# Designing a minibinder against a Methanobrevibacter protein adenylyltransferase

The target is a protein adenylyltransferase from Methanobrevibacter.

Target sequence: MIHKTQLSKSKNSNKRKQIAIDFANSLNNPEIEKIILFGSVARGEDNKDSDIDILIVTFNVDDDLMIEDEIYGKTFDILLETGEYLSVKMIDSEHYKRHINFSFYKNIEKDGVLIG

Starting minibinder: GLSLRERHAQQLRRNPRDPRAVARFIEEALESPEGRAELEELKRLARQDPDFPAYVVRAIERLLEEEEAQ

Modelled complex:
Amino acid sequence: MIHKTQLSKSKNSNKRKQIAIDFANSLNNPEIEKIILFGSVARGEDNKDSDIDILIVTFNVDDDLMIEDEIYGKTFDILLETGEYLSVKMIDSEHYKRHINFSFYKNIEKDGVLIG
Amino acid sequence: GLSLRERHAQQLRRNPRDPRAVARFIEEALESPEGRAELEELKRLARQDPDFPAYVVRAIERLLEEEEAQ
Repeated sequence: MIHKTQLSKSKNSNKRKQIAIDFANSLNNPEIEKIILFGSVARGEDNKDSDIDILIVTFNVDDDLMIEDEIYGKTFDILLETGEYLSVKMIDSEHYKRHINFSFYKNIEKDGVLIG
Repeated sequence: GLSLRERHAQQLRRNPRDPRAVARFIEEALESPEGRAELEELKRLARQDPDFPAYVVRAIERLLEEEEAQ
């Protein structure tokens, strides 16, 4: 089950979630269906060495060098500004649906947090 | 070692979705005057190459500008 994250003013562990949320809010591309935070940050098990794992589900990934350029430009800037690395994977909606029962996607459905 | 063109090709082949590797490459180059000159040359060549990731050019520009402002 994926949950939308609310902002929190608590400990450093919420800092990485907020970075992920701000990243998601900065993306305004109509090809994006949803943006999911997963992995240790989503589970609240992160430390300073953890990547911020992001899955972006798109309606269509054909010839979309522009969306990749926007995403990786923003993650580059965030890395410089914060030291935190957003590890972004992009897949299309049909791939996500077809593979929902694979362990990777089952874990995302279980522990992922919808952030955009 | 690898020339700038070979490093460009290697970055594209390895994973154009790896901003951390791009940042490491640029930061290492900025540690020396020779590396800075290589970045300026790479920037010029990359603008002529439509296959080179555009965000990497912008990343180089940003870090060179920030170094000058300091």

Every structure and every verdict on binding here comes from a computed prediction, not a measurement.

## Helix 4 and the target's helical face

Problem: Binder Y55, on helix 4, rests against target Y72, G73 and F76 and makes a backbone hydrogen bond to target D69. What does Y55V do?

Solution: Predicted binding is far weaker, so Y55 stays. The variant has no reliable pose on the target. A short, branched valine probably cannot cover the surface that tyrosine spans.

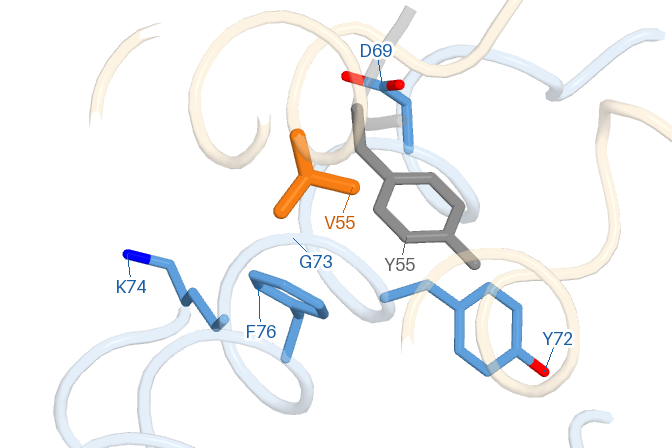
Y55V laid onto the earlier design's pose, with the old side chain gray, the new one orange and target D69, Y72, G73, K74 and F76 blue. The close-ups each come from a single predicted structure, whose polar contacts are dashed; some don't hold up in repeat predictions, and the text doesn't count them.

Problem: Binder R62 forms salt bridges with target D77 and E81 and leans on target L80. How does R62H fare?

Solution: It ranks far lower and is dropped. The binder can no longer be placed with confidence. Histidine is shorter and mostly uncharged, so it likely cannot replace arginine between these acidic residues.

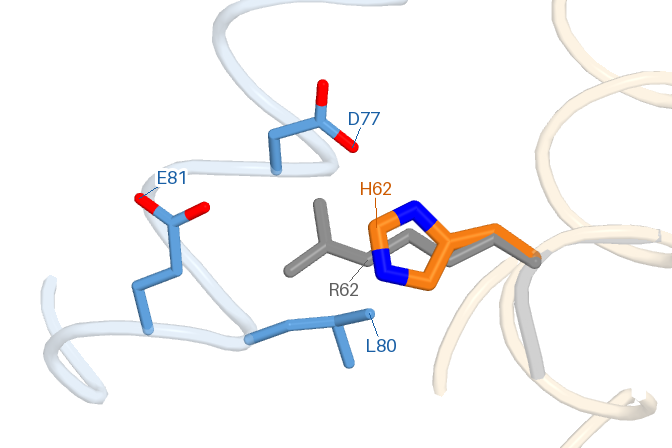
R62H laid onto the earlier design's pose, beside target D77, L80 and E81.

## Helix 2 and the loop before it

Problem: Binder A23, on helix 2, touches target F76. What happens with A23L?

Solution: The variant is predicted to bind far more tightly and becomes the running best. L23 keeps the contact with target F76 and also reaches target L79, probably filling hydrophobic space that alanine leaves open.

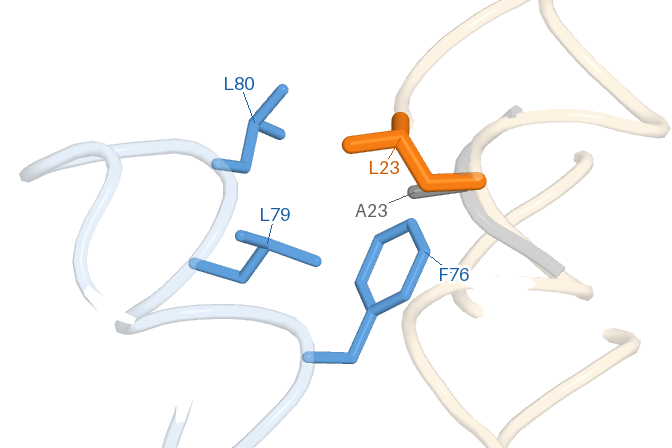
A23L with target F76, L79 and L80.

Problem: In the preceding loop, binder P16 only grazes target Y72. Does P16S matter?

Solution: Predicted binding is stronger, and S16 joins L23 in the running best. Serine also just grazes Y72, but neighboring binder R17 gains a salt bridge to target D63. A more flexible loop may settle better against the target.

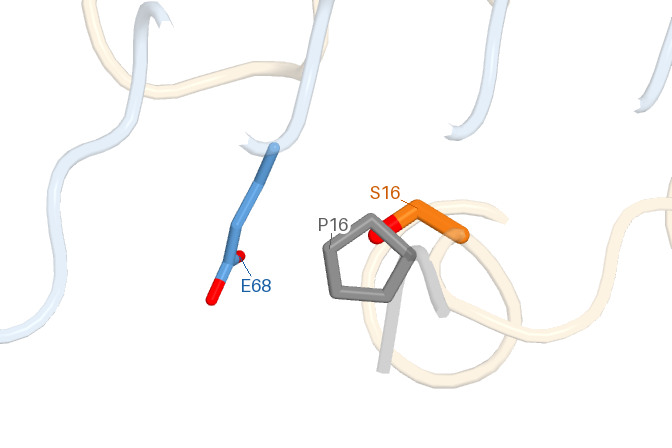
P16S with target E68.

## Helix 4 and its surroundings

Problem: Binder Y55 still lies against target Y72, G73 and F76, with its backbone hydrogen bond to target D69. What does Y55A do to the running best?

Solution: It is predicted to weaken binding greatly and is discarded. As with valine, no dependable pose emerges, which suggests that a small side chain cannot support this part of the interface.

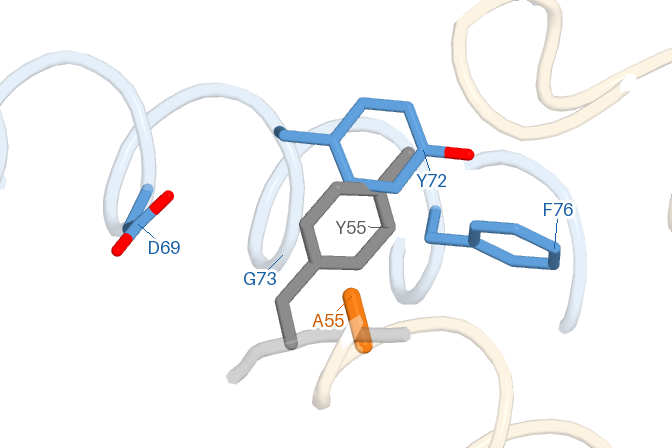
Y55A with target D69, Y72, G73 and F76.

Problem: Binder E67, on helix 4, has no lasting contact with the target. What comes of E67A?

Solution: Predicted binding is about the same, and E67 stays. Alanine does not engage the target either. Binder R62 stops packing against target E81, a contact present in the running best, at no evident cost.

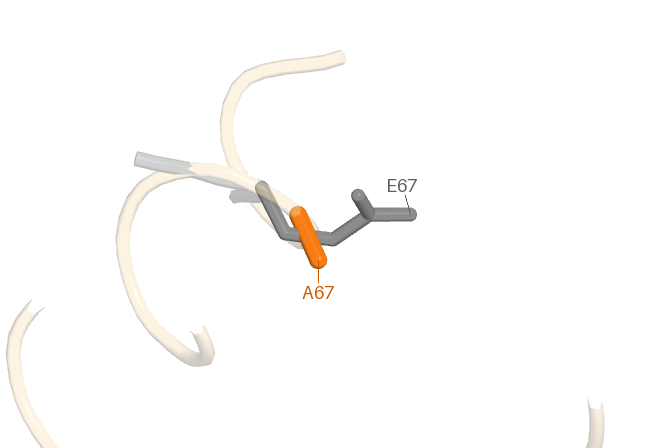
E67A, with no target residue close enough to draw.

Problem: Binder R58 forms a salt bridge with target D69. How does R58Y compare?

Solution: It ranks lower and is not kept. Tyrosine finds no steady partner, and binder R62 again loses its packing against target E81. The missing charge pair is the likelier cause, since that packing also disappears in the previous step.

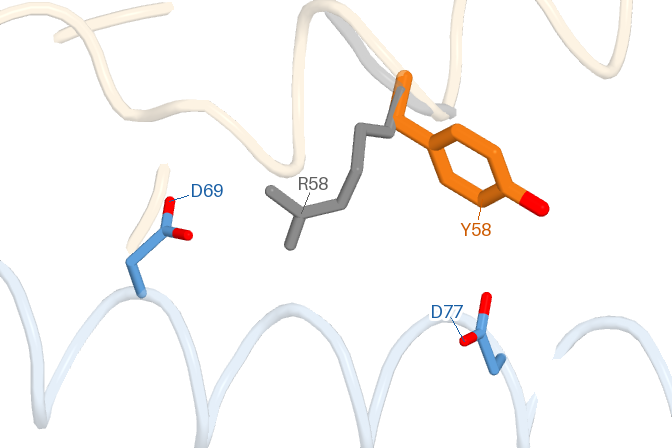
R58Y with target D69 and D77.

Problem: Binder L45, on helix 3, makes no consistent target contact. What is the effect of L45R?

Solution: The ranking hardly moves, so the running best stands. Arginine also stays out of the interface, which probably explains why the added charge matters so little.

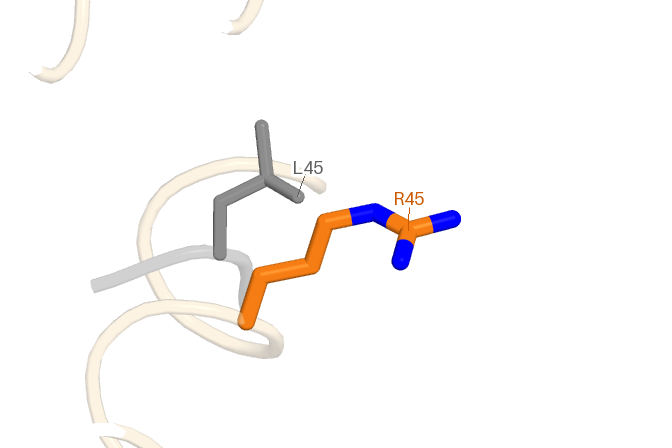
L45R, with no target residue near enough to show.

Problem: Binder P53, in the loop before helix 4, brushes target D69, while binder L63 rests on target L80 and binder E66 grazes it. What do P53E, L63E and E66V do together?

Solution: Predicted binding is much weaker, and none is kept. Binder E53 touches target Y72 but sits near the like charges of target E68 and D69. Binder E63 still meets L80, while V66 has no steady contact. Elsewhere, binder L23 gains contact with L80 and binder R17 loses its bridge to target D63. Charge repulsion and a carboxylate against leucine are both plausible causes, but this step cannot separate them.

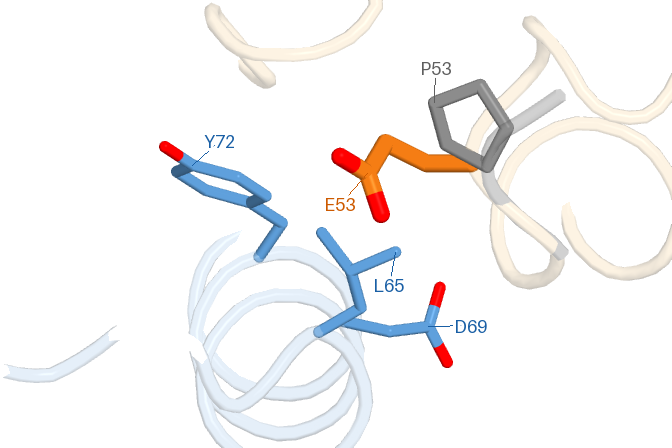
P53E with target L65, D69 and Y72.

Problem: Target D69 has a backbone hydrogen bond with binder A54 and a salt bridge with binder R58, and binder E66 skims target L80. How do A54M, R58I and E66R fare?

Solution: The combination is computed to be highly unfavorable and is dropped. M54 keeps the backbone bond and R66 still skims L80, but I58 loses the salt bridge, and binder R62 no longer packs against target E81. The lost bridge echoes R58Y, although the other substitutions may share the blame.

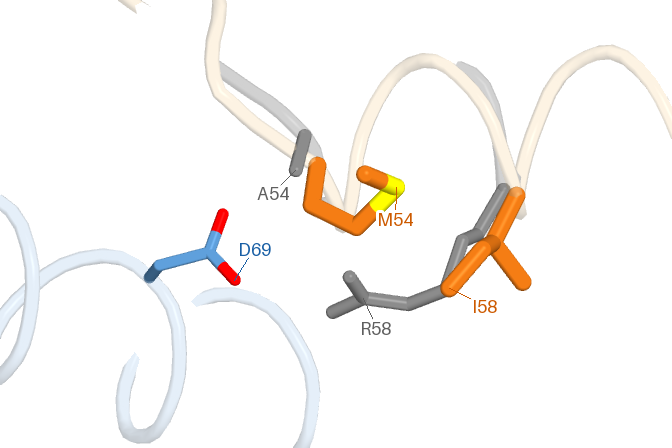
A54M and R58I with target D69.

Problem: Binder A54 has its backbone bond to target D69, binder R62 pairs with target D77 and E81 beside L80, and binder E66 grazes that leucine. What follows from A54Y, R62M and E66F?

Solution: The variant is predicted to bind more weakly and is set aside. Y54 keeps the backbone bond, M62 only brushes D77 and L80, and F66 has no steady contact. Binder R58 switches its salt bridge from D69 to D77. That shift may partly make up for losing R62, though no substitution is isolated here.

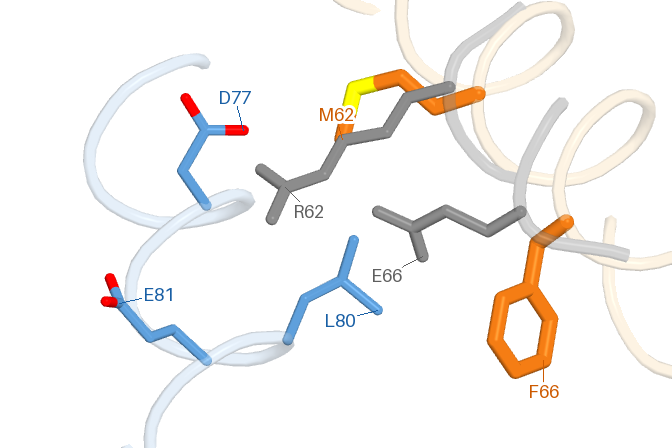
R62M and E66F with target D77, L80 and E81.

## The patch around target F76, and binder helix 1

Problem: Binder L23 sits against target F76 and L79. What happens with its isomer, in L23I?

Solution: It ranks far lower, so leucine stays. Isoleucine touches target F76, L79 and now L80, but other contacts go: binder V22 leaves F76, binder R58 loses its bridge to target D69, and binder R62 stops packing against target E81. Branching next to the backbone may nudge the binder out of its fit.

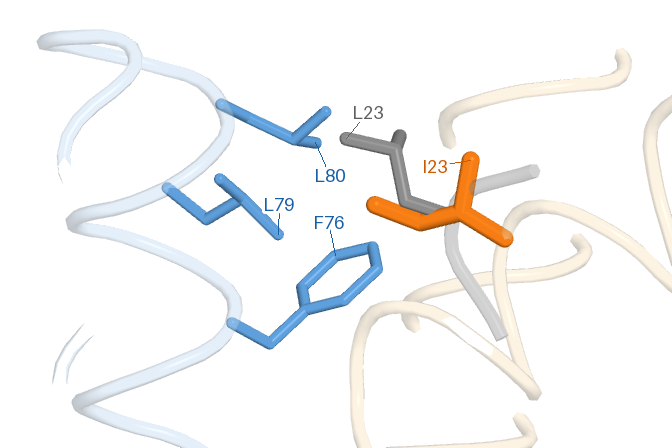
L23I with target F76, L79 and L80.

Problem: Binder Q11, on helix 1, has no regular contact with the target. What does Q11E change?

Solution: Predicted binding is essentially unchanged, and Q11 stays. Glutamate makes no steady contact either. The bridge from binder R17 to target D63 disappears, which suggests that it contributes little and may not explain the gain from P16S.

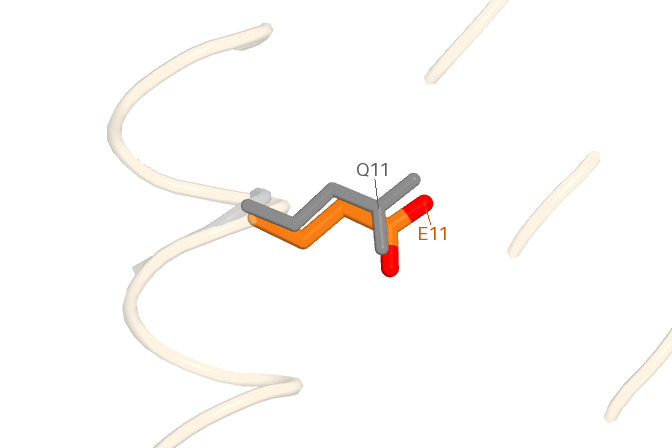
Q11E, with no target residue close enough to draw.

Problem: Binder Y55 covers target Y72, G73 and F76 and has a backbone bond to target D69. How does Y55F, which removes the hydroxyl, compare?

Solution: The variant is predicted to bind far more weakly and is rejected. F55 retains all those contacts, and the only loss is the bridge from binder R17 to target D63, which seemed dispensable a step ago. The hydroxyl appears to matter, but the contacts do not explain why.

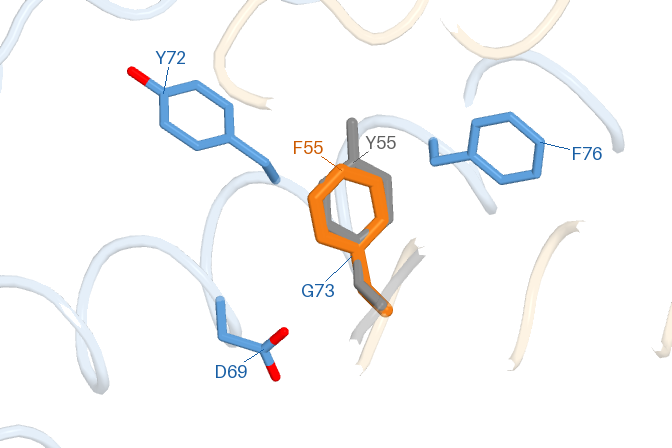
Y55F with target D69, Y72, G73 and F76.

## Helix 2 and the neighboring binder surface

Problem: Binder R20 forms a salt bridge with target D51 and lies against target L79 and Y85. Binder L23 touches target F76 and L79, and binder E66 grazes target L80. What do R20E, L23E and E66K do?

Solution: Together they are predicted to weaken binding sharply, and none is carried forward. No reliable pose remains. In the earlier arrangement, E20 would face an acidic residue and E23 would put charge on a hydrophobic patch, so either could contribute.

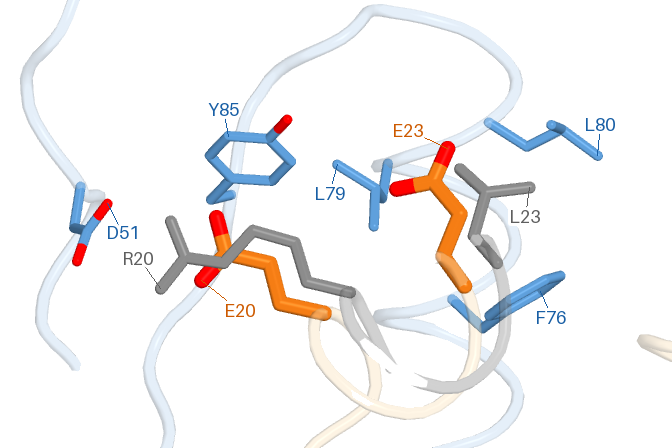
L23E and R20E with target D51, F76, L79, L80 and Y85.

Problem: Binder P19 nestles among target Y72, F76 and Y85, while binder S16 brushes Y72 and binder I26 brushes F76. How do S16R, P19G and I26A fare?

Solution: They rank far lower, leaving the running best as it is. The binder has no well-defined placement. Glycine would remove the proline ring from its aromatic surroundings and might loosen helix 2, while alanine offers less packing than isoleucine. The share of each substitution is unknown.

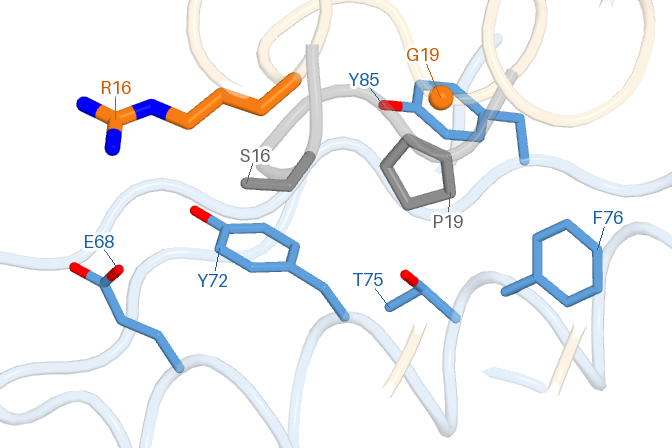
S16R and P19G laid onto the earlier design's pose, with target E68, Y72, T75, F76 and Y85.

Problem: Binder H8, R24 and L45, on helices 1, 2 and 3 respectively, all lack steady target contacts. What results from H8Y, R24E and L45R?

Solution: Predicted binding is stronger, and all three enter the running best. None of the new residues engages the target, and binder R17 loses its bridge to target D63, so the contacts offer no explanation. L45R alone makes little difference, which points to an indirect effect of the other substitutions or of the combination.

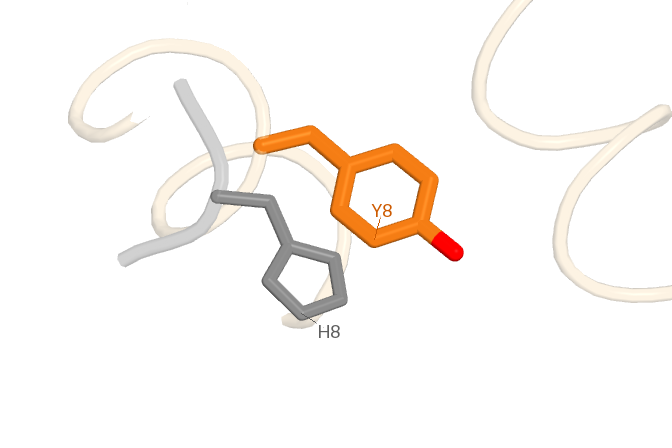
H8Y, with no target residue near enough to show.

Problem: Binder R20 still pairs with target D51 and rests on target L79 and Y85. What does R20Q do by itself?

Solution: It is computed to be unfavorable, and R20 stays. Glutamine keeps the packing but lacks the salt bridge. Binder P19 also loses contact with Y85, and binder A54 loses its backbone bond to target D69. The charge pair probably helps seat the binder as a whole.

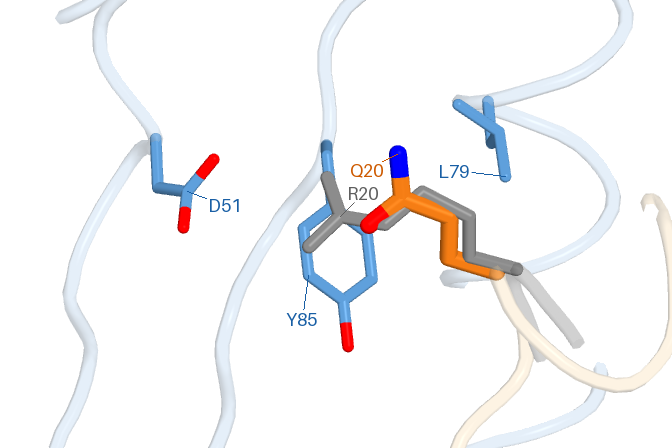
R20Q with target D51, L79 and Y85.

Problem: Binder Q11 still has no steady target contact. How does Q11E fare now that Y8, E24 and R45 are present?

Solution: It ranks about the same and is not adopted. E11 again finds no partner on the target, the likely reason that it matters little in either background.

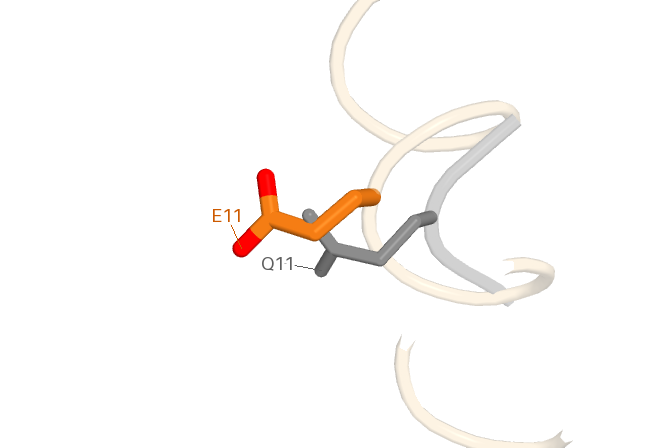
Q11E, with no target residue close enough to draw.

## The whole interface

The overall best design carries H8Y, P16S, A23L, R24E and L45R. It is predicted to bind far more tightly than the start, and its interface is modelled with confidence.

Final sequence: GLSLRERYAQQLRRNSRDPRAVLEFIEEALESPEGRAELEELKRRARQDPDFPAYVVRAIERLLEEEEAQ

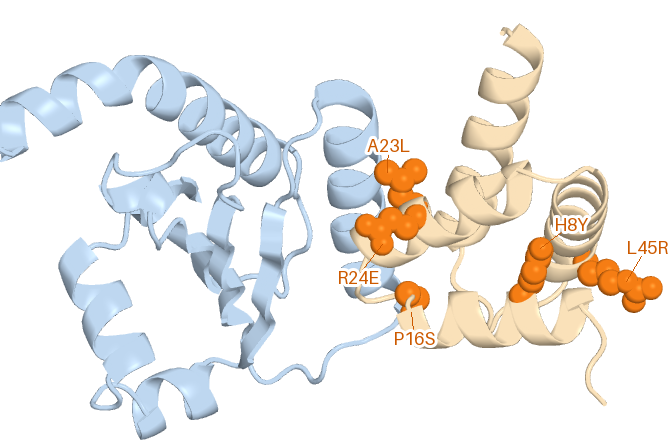
The final complex, with the target pale blue, the binder pale orange and the side chains that differ from the start as orange spheres.

The predictions favor a binder that closely covers the target's aromatic and hydrophobic patch of Y72, F76, L79, L80 and Y85. Binder position 55 calls for tyrosine, with valine, alanine and even phenylalanine ranking far lower. Position 23 calls for leucine over alanine or isoleucine. Binder P19, V22, A59 and L63 complete the nonpolar surface, though none is tested alone.

Around that patch, the predictions favor arginines facing the target's acids: binder R20 with target D51, R58 with target D69, and R62 with target D77 and E81. Each single replacement tried at these positions weakens predicted binding. Binder R17 pairs with target E68 in the same way but is untested, and binder A54 and Y55 add backbone hydrogen bonds to target D69. In the loop, serine is preferred to proline at binder position 16.

The changes to avoid are trimming Y55, altering the branching of L23 and giving up the interface arginines. The combined steps also suggest keeping glutamate away from the target's acidic residues and hydrophobic patch. Positions outside the interface are more forgiving, and can improve predicted binding in ways the contacts do not reveal.